Designing a minibinder against a DUF600 family protein

The target was a DUF600 family protein from Bacillales.

Target sequence: MSMERIGTVTPDMVDAVIRLIPEEWDLIMFYAQYEDGAADHFFYYFRKGCAEFVPSMEMAYILDLDHDEWSEQDRKIDLLIEQLADELQADGEKMFSSLTFFLSDDDKLKVYNNYDPLPDRPLSKIEESFAEEHVYPEIRARQKSGVHQSTKSGGLFGKLRSLFR

Starting binder sequence: MKTRKAILFQATLDDEDNIVNFAIVDPDTGNVRLLQVELDPPSDVSSFEAEIDFSTGRATAAVFTSDGGLAARISFDLDELR

Here is the predicted structure of the unmutated complex.
Amino acid sequence: MSMERIGTVTPDMVDAVIRLIPEEWDLIMFYAQYEDGAADHFFYYFRKGCAEFVPSMEMAYILDLDHDEWSEQDRKIDLLIEQLADELQADGEKMFSSLTFFLSDDDKLKVYNNYDPLPDRPLSKIEESFAEEHVYPEIRARQKSGVHQSTKSGGLFGKLRSLFR
Amino acid sequence: MKTRKAILFQATLDDEDNIVNFAIVDPDTGNVRLLQVELDPPSDVSSFEAEIDFSTGRATAAVFTSDGGLAARISFDLDELR
Repeated sequence: MSMERIGTVTPDMVDAVIRLIPEEWDLIMFYAQYEDGAADHFFYYFRKGCAEFVPSMEMAYILDLDHDEWSEQDRKIDLLIEQLADELQADGEKMFSSLTFFLSDDDKLKVYNNYDPLPDRPLSKIEESFAEEHVYPEIRARQKSGVHQSTKSGGLFGKLRSLFR
Repeated sequence: MKTRKAILFQATLDDEDNIVNFAIVDPDTGNVRLLQVELDPPSDVSSFEAEIDFSTGRATAAVFTSDGGLAARISFDLDELR
């Protein structure tokens, strides 16, 4: 297996996430994990210039998208990760346990991988910790800077706050 | 719709913990730069981190051991992929 081919999976994954978002954004926060042949992921994006954001797990509902079509495209992200794991194993290379990336519209990308075993926790608890570490601080930073918030009562911002308590 | 601007990293580690491979892809051309760093002695890698600033054309990646120590670091100029 060519390392060049292995090296394209992360670009394909980032492209797949971007293609899922049908509106302007200025920050994407993505998490994926791999354990025992199965990948899982979630992401958040911030609407451009707002403290308002959309969690991927609510995205089809919030944006009124075709649920089956969205789920099929979202599943492709997991399939890319599972393909990478198969190819790494065939080449005698280690697979990461989790991957995180942050992509901003000011042309910055950060990626980090974790190779330590995943904690023995359900994905919902991992998402909760991820939100406390990354999403909630970003919301606070945008609120302090005076970035416009949705005026819609009970909108996405309010819904997400309740999820993170 | 924002177009892809990522030059992406894939860091891999062989089963013997000897070699870290960094694959960097130019999404516009599909060109791949493969950079290998030998770990001597072999080291248990806990994490890797990469940061790409497309406005300056600079990228860095670092590999860390479980105790937080730096096992390897690379830096490169995105223009080297063109």

All structures and binding outcomes described here were computed, and none was measured.

1. The first design made the substitution D17→R in the starting binder, which served as the current lead. D17, in a loop, had formed a salt bridge with target K94. The binder ended up with about the same predicted binding as before. The arginine found no stable partner, which suggested that the salt bridge contributed little. The substitution was not kept.

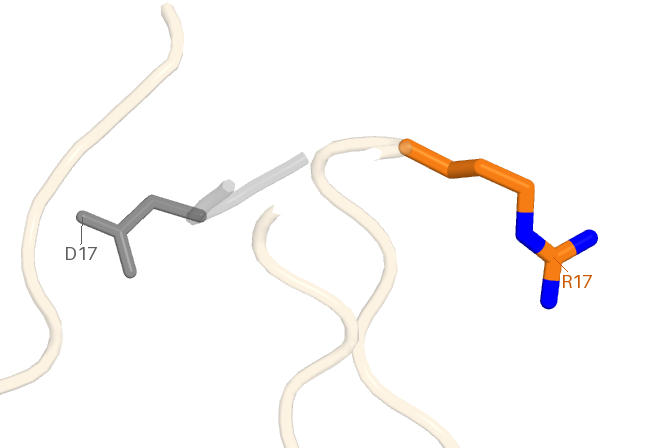
D17→R, with the old binder laid onto the new pose, the old side chain gray and the new one orange; target residues, blue in close-ups, are too distant to appear. The close-ups each come from a single predicted structure, whose polar contacts are dashed; some don't hold up in repeat predictions, and the text doesn't count them.

2. The next design was R4→I + A6→E + F54→W, all in loops. R4 had made a salt bridge with target D15, A6 had grazed target L109, and F54 had rested against target D107 and L109. Applied to the current lead, the set was predicted to be binding-neutral and was dropped. I4 met target V14, E6 met target P11, and W54 kept only the contacts with target D107. The binder shifted and lost hydrogen bonds to target Y115 and E93, perhaps offsetting the new packing.

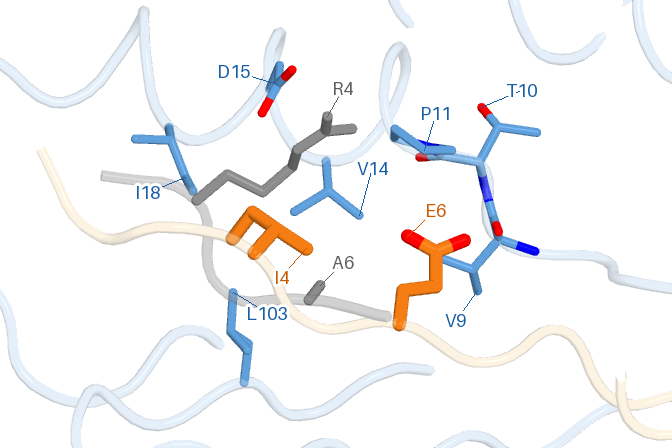
R4→I + A6→E, with target residues including P11, V14 and D15.

3. F54→D changed only the phenylalanine, which had added a backbone hydrogen bond with target D107 to its packing against target D107 and L109. In the computed evaluation it neither helped nor hurt binding, and F54 stayed. The aspartate lost the packing and placed a negative charge near target D107, while binder A11 lost its bond to target Y115. The backbone bond at position 54 survived and may have mattered more than the ring.

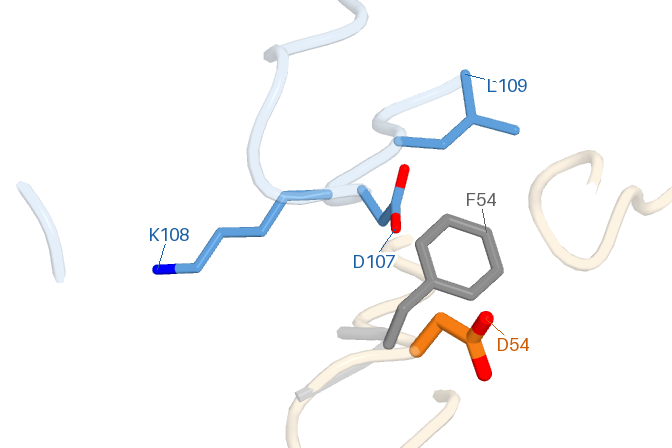
F54→D, with target D107, K108 and L109.

4. In Q10→H + V25→Q + V45→L, Q10 on strand 1 had touched target I6 and hydrogen-bonded to target T10. V25 on strand 2 had lain against target G7 and P11, and loop residue V45 against target Y115. Predicted binding ended up about where it had been, so the current lead stood. H10 still touched target I6 but now bonded to target E93, while Q25 and L45 made little contact. The pose moved and binder T12 lost its own bond to target E93, so gains and losses may have balanced.

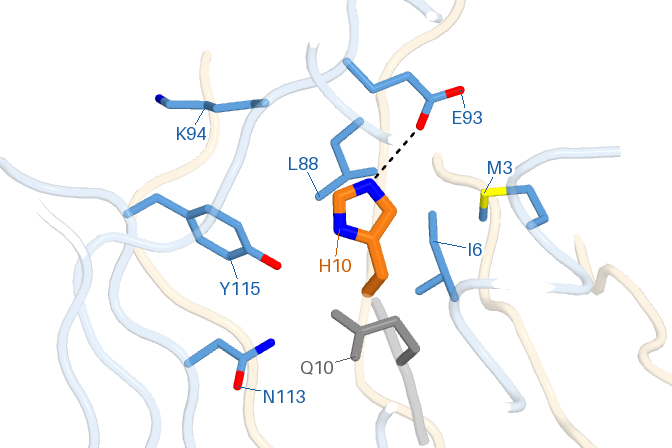
Q10→H, with target residues including I6, L88 and E93.

5. R4→Y + D14→E + D17→R + A50→E replaced the salt-bridge partners of target D15 and K94 (R4 and D17), an aspartate skimming target G92 to K94, and a strand 4 alanine backbone-paired with target V111. The combination was modelled as binding-neutral and was not adopted. Y4 nestled against target I18, W25 and L103 and bonded to target D107, and E50 preserved the pairing. Repulsion between binder E14 and target E93 may have counteracted the added packing.

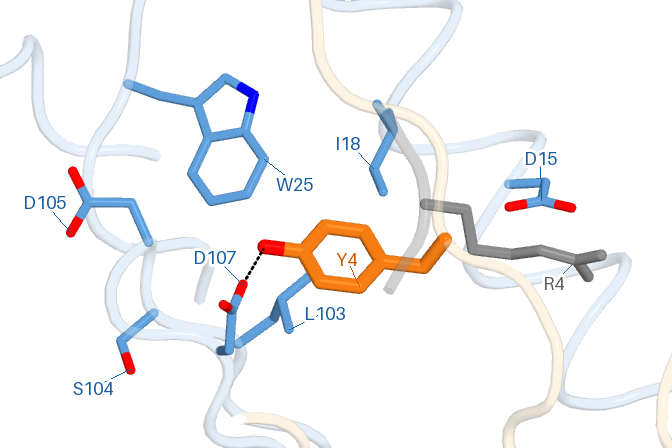
R4→Y, with target residues including I18, W25, L103 and D107.

6. R4→Q + F48→P + I52→L + D53→E altered the partner of target D15 and three residues of strand 4. F48 and I52 had paired through their backbones with target N113 and L109, and D53 had touched target K108. The set hurt predicted binding severely and was discarded. No reliable bound structure emerged. Proline lacks the amide hydrogen used in strand pairing, making P48 a likely cause, though its effect was not isolated.

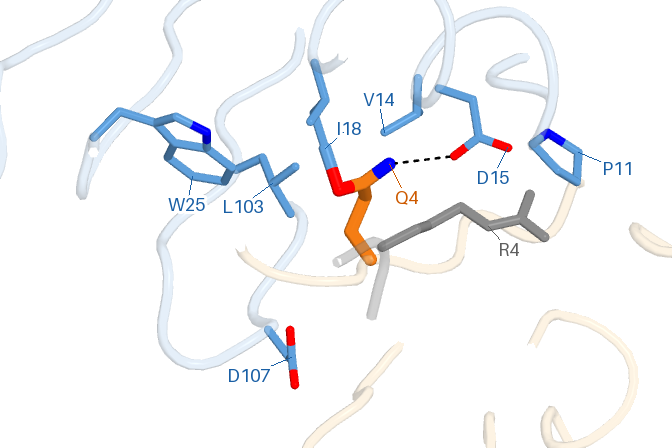
R4→Q, with target residues including V14, D15 and I18.

7. S47→P replaced a strand 4 serine that had only brushed target N113 to Y115. The binder ended up with worse predicted binding, and S47 was retained. The model could not place this binder with confidence. Since serine had made so little contact, proline probably acted by distorting the strand between binder S46 and F48, both paired with the target.

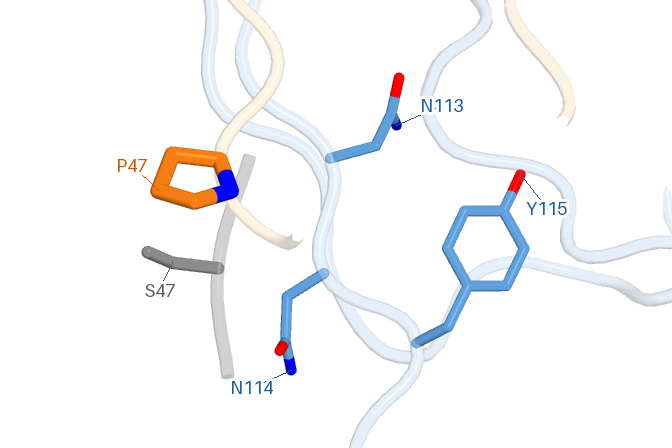
S47→P, with target N113, N114 and Y115.

8. In K5→A + L8→K + S46→N + I52→L, K5 had formed a salt bridge with target D107, and L8 had lacked a regular partner. On strand 4, S46 had paired with target Y115 and bonded to target D116, and I52 had paired with target L109. Applied to the current lead, the set was predicted to disfavor binding and was rejected. The pose was too uncertain to explain why. I52→L had also appeared in design 6 but was never tested alone.

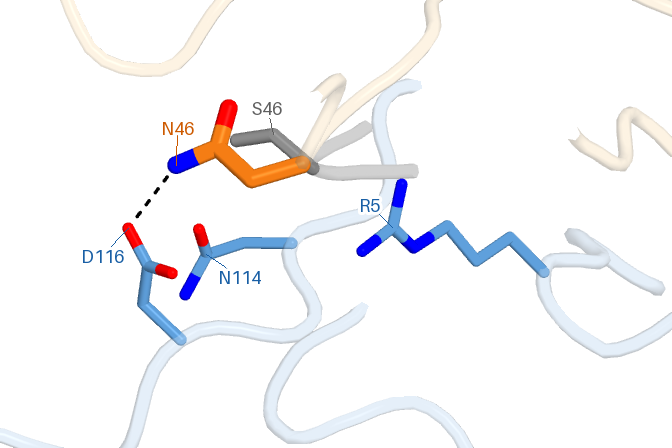
S46→N, with target R5, N114 and D116.

9. D15→Y + N21→L + S46→F again changed the serine bonded to target Y115 and D116. Binder D15 had made slight contact with target G92, and N21 with target M3 and E93. The substitutions greatly hurt computed binding and were dropped. No dependable pose was found. Losing the serine hydroxyl could have contributed both here and in design 8, but the accompanying substitutions left this open.

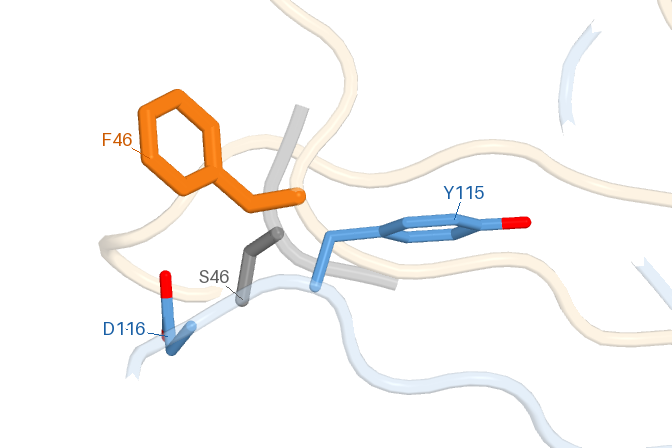
S46→F, with target Y115 and D116.

10. F48→I replaced the strand 4 residue that had both paired with and leaned on target N113. The binder ended up with better predicted binding and became the current lead. I48 kept the pairing and packed against target Y115. Nearby, binder L13 also reached target Y115 and A11 gained a backbone bond to target N113, although L34 left target M3. Isoleucine is β-branched and suits a strand, unlike the proline tried earlier, and being smaller than phenylalanine it may have let strand 1 settle closer.

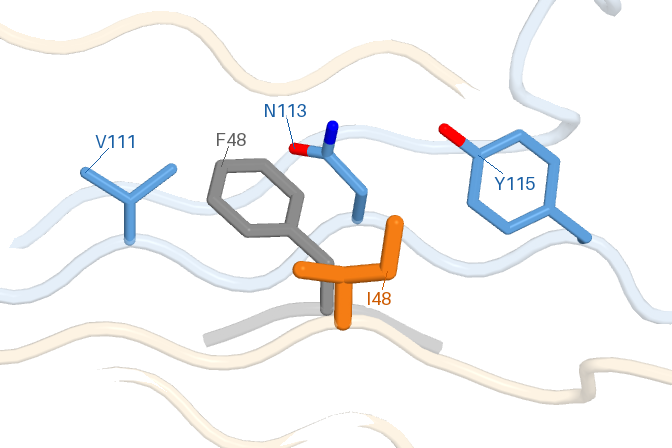
F48→I, with target V111, N113 and Y115.

11. The next design was F9→A + D14→G + V32→Y + E49→Y. In the current lead, strand residues F9, V32 and E49 had touched target V111, M3 and Y112 respectively, and the D14 backbone had bonded to target E93. The set was binding-neutral in the prediction and was not kept. In a shifted pose, Y49 spanned target K110 and Y112, Y32 met target E4, and G14 kept its bond. A9 lost contact and binder D15 lost a bond to target G92, possibly cancelling any benefit.

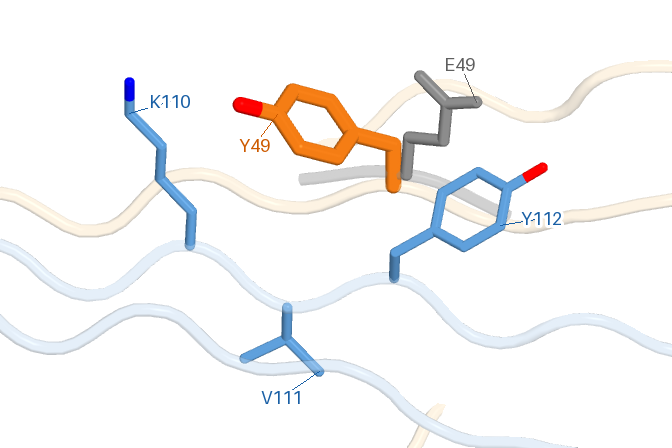
E49→Y, with target K110, V111 and Y112.

12. S66→K lengthened a loop residue that had scarcely reached target D116. On evaluation it neither helped nor hurt predicted binding, and S66 stayed. The lysine did form a salt bridge with target D116. As in design 1, a charge pair on a loop seemed worth little, perhaps because water competes for both partners.

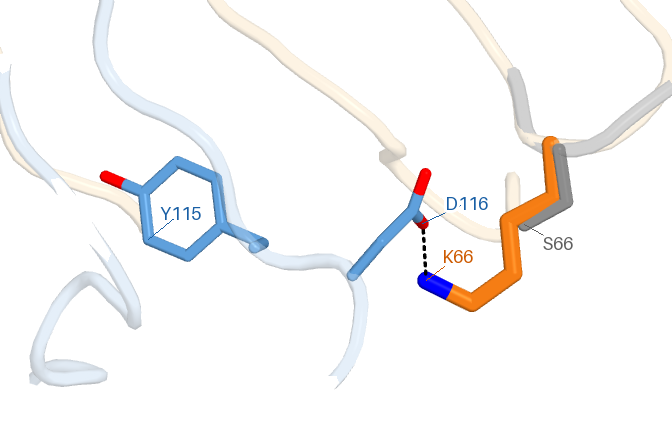
S66→K, with target Y115 and D116.

13. M1→S + D14→S + F54→L changed three loop residues. M1 had had no lasting contact, D14 had bonded through its backbone to target E93, and F54 had lain against target D107 and L109. Predicted binding ended up better, and this design became the current lead. S1 remained free, S14 and L54 kept their backbone bonds, and binder D53 gained a salt bridge with target K108. Leucine may have helped its neighbor into position, but these modest changes did not reveal which substitution was responsible.

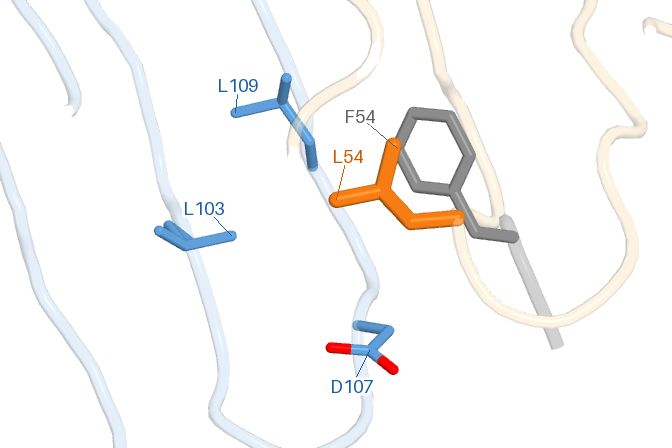
F54→L, with target L103, D107 and L109.

14. In Q10→T + P27→R + A50→T + S55→K, Q10 had touched target I6 and L84 and bonded to target T10. Loop residue P27 had lacked a steady partner, A50 had paired with target V111, and S55 had grazed target D107. Applied to the current lead, the set strongly favored predicted binding, and all four substitutions were carried forward. Binder T10 fitted against the target helix, hydrogen-bonding to the backbone of its I6, G7 and T10. R27 lay over target P11 and formed a salt bridge with target D15, T50 added a bond to the backbone of target V111, and K55 rested on target D107. The short threonines plausibly suited places where the target's backbone was within close reach, as at glycine, though no single substitution could be credited.

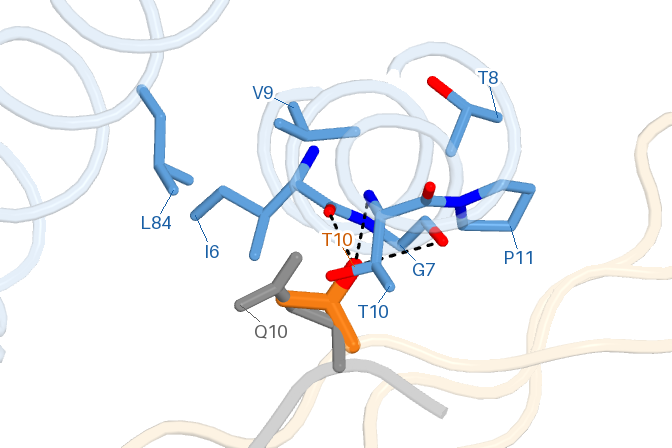
Q10→T, with target I6 through P11 and L84.

15. L13→M + S14→R + D15→A + N21→Y changed the residues facing a target loop. L13 had made a backbone bond with target K94 and touched target Y115, D15 had made one with target G92, and S14 and N21 had bonded to target E93. The set hurt computed binding and was rejected. R14 gained a salt bridge with target E93 and Y21 met target M3, but M13 and A15 largely disengaged, and binder T10 and A11 lost hydrogen bonds. One charge pair apparently could not replace that network.

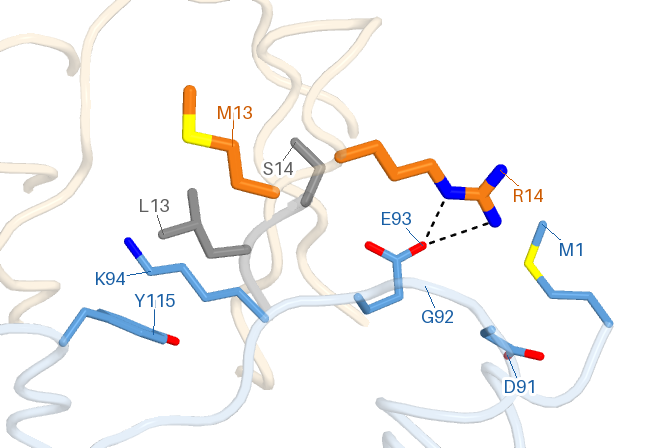
L13→M + S14→R, with target residues including G92, E93, K94 and Y115.

16. In A11→M + S14→F + V45→A + L54→V, the backbones of A11 and S14 had bonded to target N113 and E93. V45 had brushed target Y115, and L54 had touched target D107 and L109. The binder ended up with far worse predicted binding, so the current lead stood. F14 and V54 kept their backbone bonds and A45 gained one to target K94, but M11 lost its bond and V54 left target L109. Binder T10 lost its hold on target I6, and T12 its bond to target E93. The bulkier methionine may have pushed strand 1 away, though it was not tested alone.

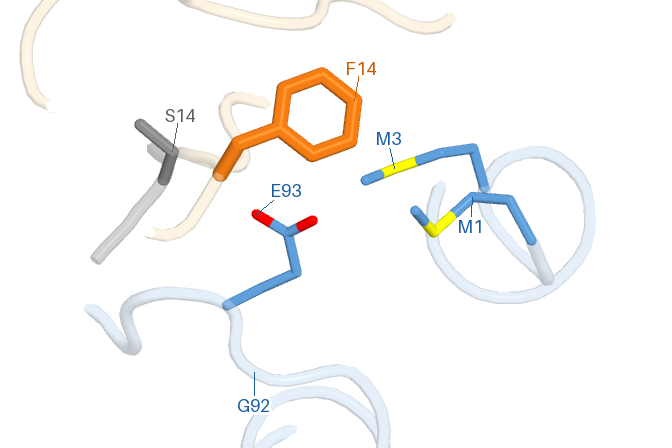
S14→F, with target M1, M3, G92 and E93.

17. N21→H + R27→W + D53→E replaced a hydrogen-bond partner of target E93 and the salt-bridge partners of target D15 and K108. Applied to the current lead, it was predicted to disfavor binding and was not kept. H21 retained its bond and W27 covered target P11, V14 and D15, but both salt bridges vanished and binder T10 lost a bond to the helix. Aromatic packing apparently did not make up for these losses, and glutamate, despite its matching charge, did not reproduce the aspartate's contacts.

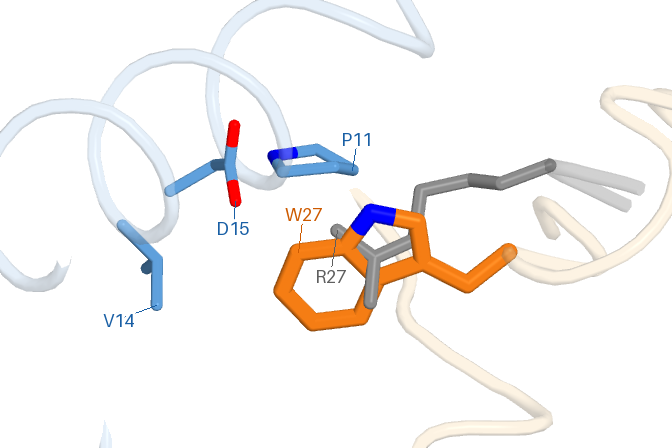
R27→W, with the old binder laid onto the new pose beside target P11, V14 and D15.

Design 14 was the best overall, with far better predicted binding than the start and a confidently modelled interface. It carried M1→S + Q10→T + D14→S + P27→R + F48→I + A50→T + F54→L + S55→K.

Final binder sequence: SKTRKAILFTATLSDEDNIVNFAIVDRDTGNVRLLQVELDPPSDVSSIETEIDLKTGRATAAVFTSDGGLAARISFDLDELR

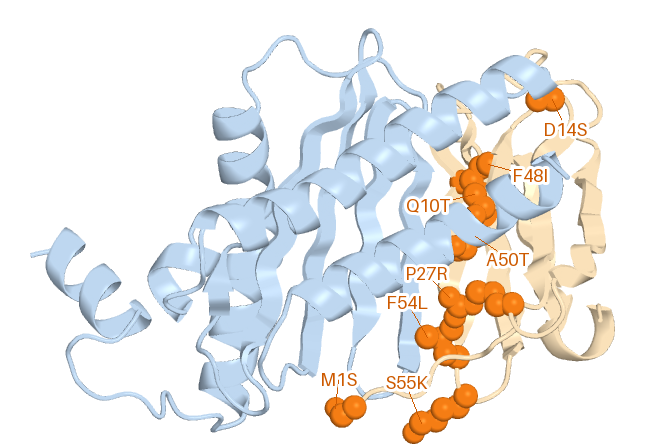
The final complex, with the target pale blue, the binder pale orange and side chains that differ from the start as orange spheres.

For this target, the predictions favored a binder that paired strand to strand, with binder positions 46, 48, 50, 52 and 54 bonded to the backbone of target Y115, N113, V111, L109 and D107. Isoleucine at 48, against target Y115, was the only gain traced to a single substitution. The favored strand also had serine at 46, threonine at 50, aliphatic residues at 52 and 54, and aspartate at 53 facing target K108.

Elsewhere, the best predicted binder set a short hydroxyl side chain at 10 against the helix around target G7, and arginine at 27 opposite target D15. A small residue at 11, leucine at 13 and polar residues at 12, 14, 15 and 21 accompanied its hydrogen bonds to target N113 and the target loop from G92 to K94.

The predictions argued against proline in the pairing strand. Less certainly, because the substitutions came in groups, they also argued against replacing S46 or I52, adding bulk around positions 11 to 14, and giving up the salt bridges at 27 and 53. Charge pairs at binder positions 17 and 66 made little predicted difference.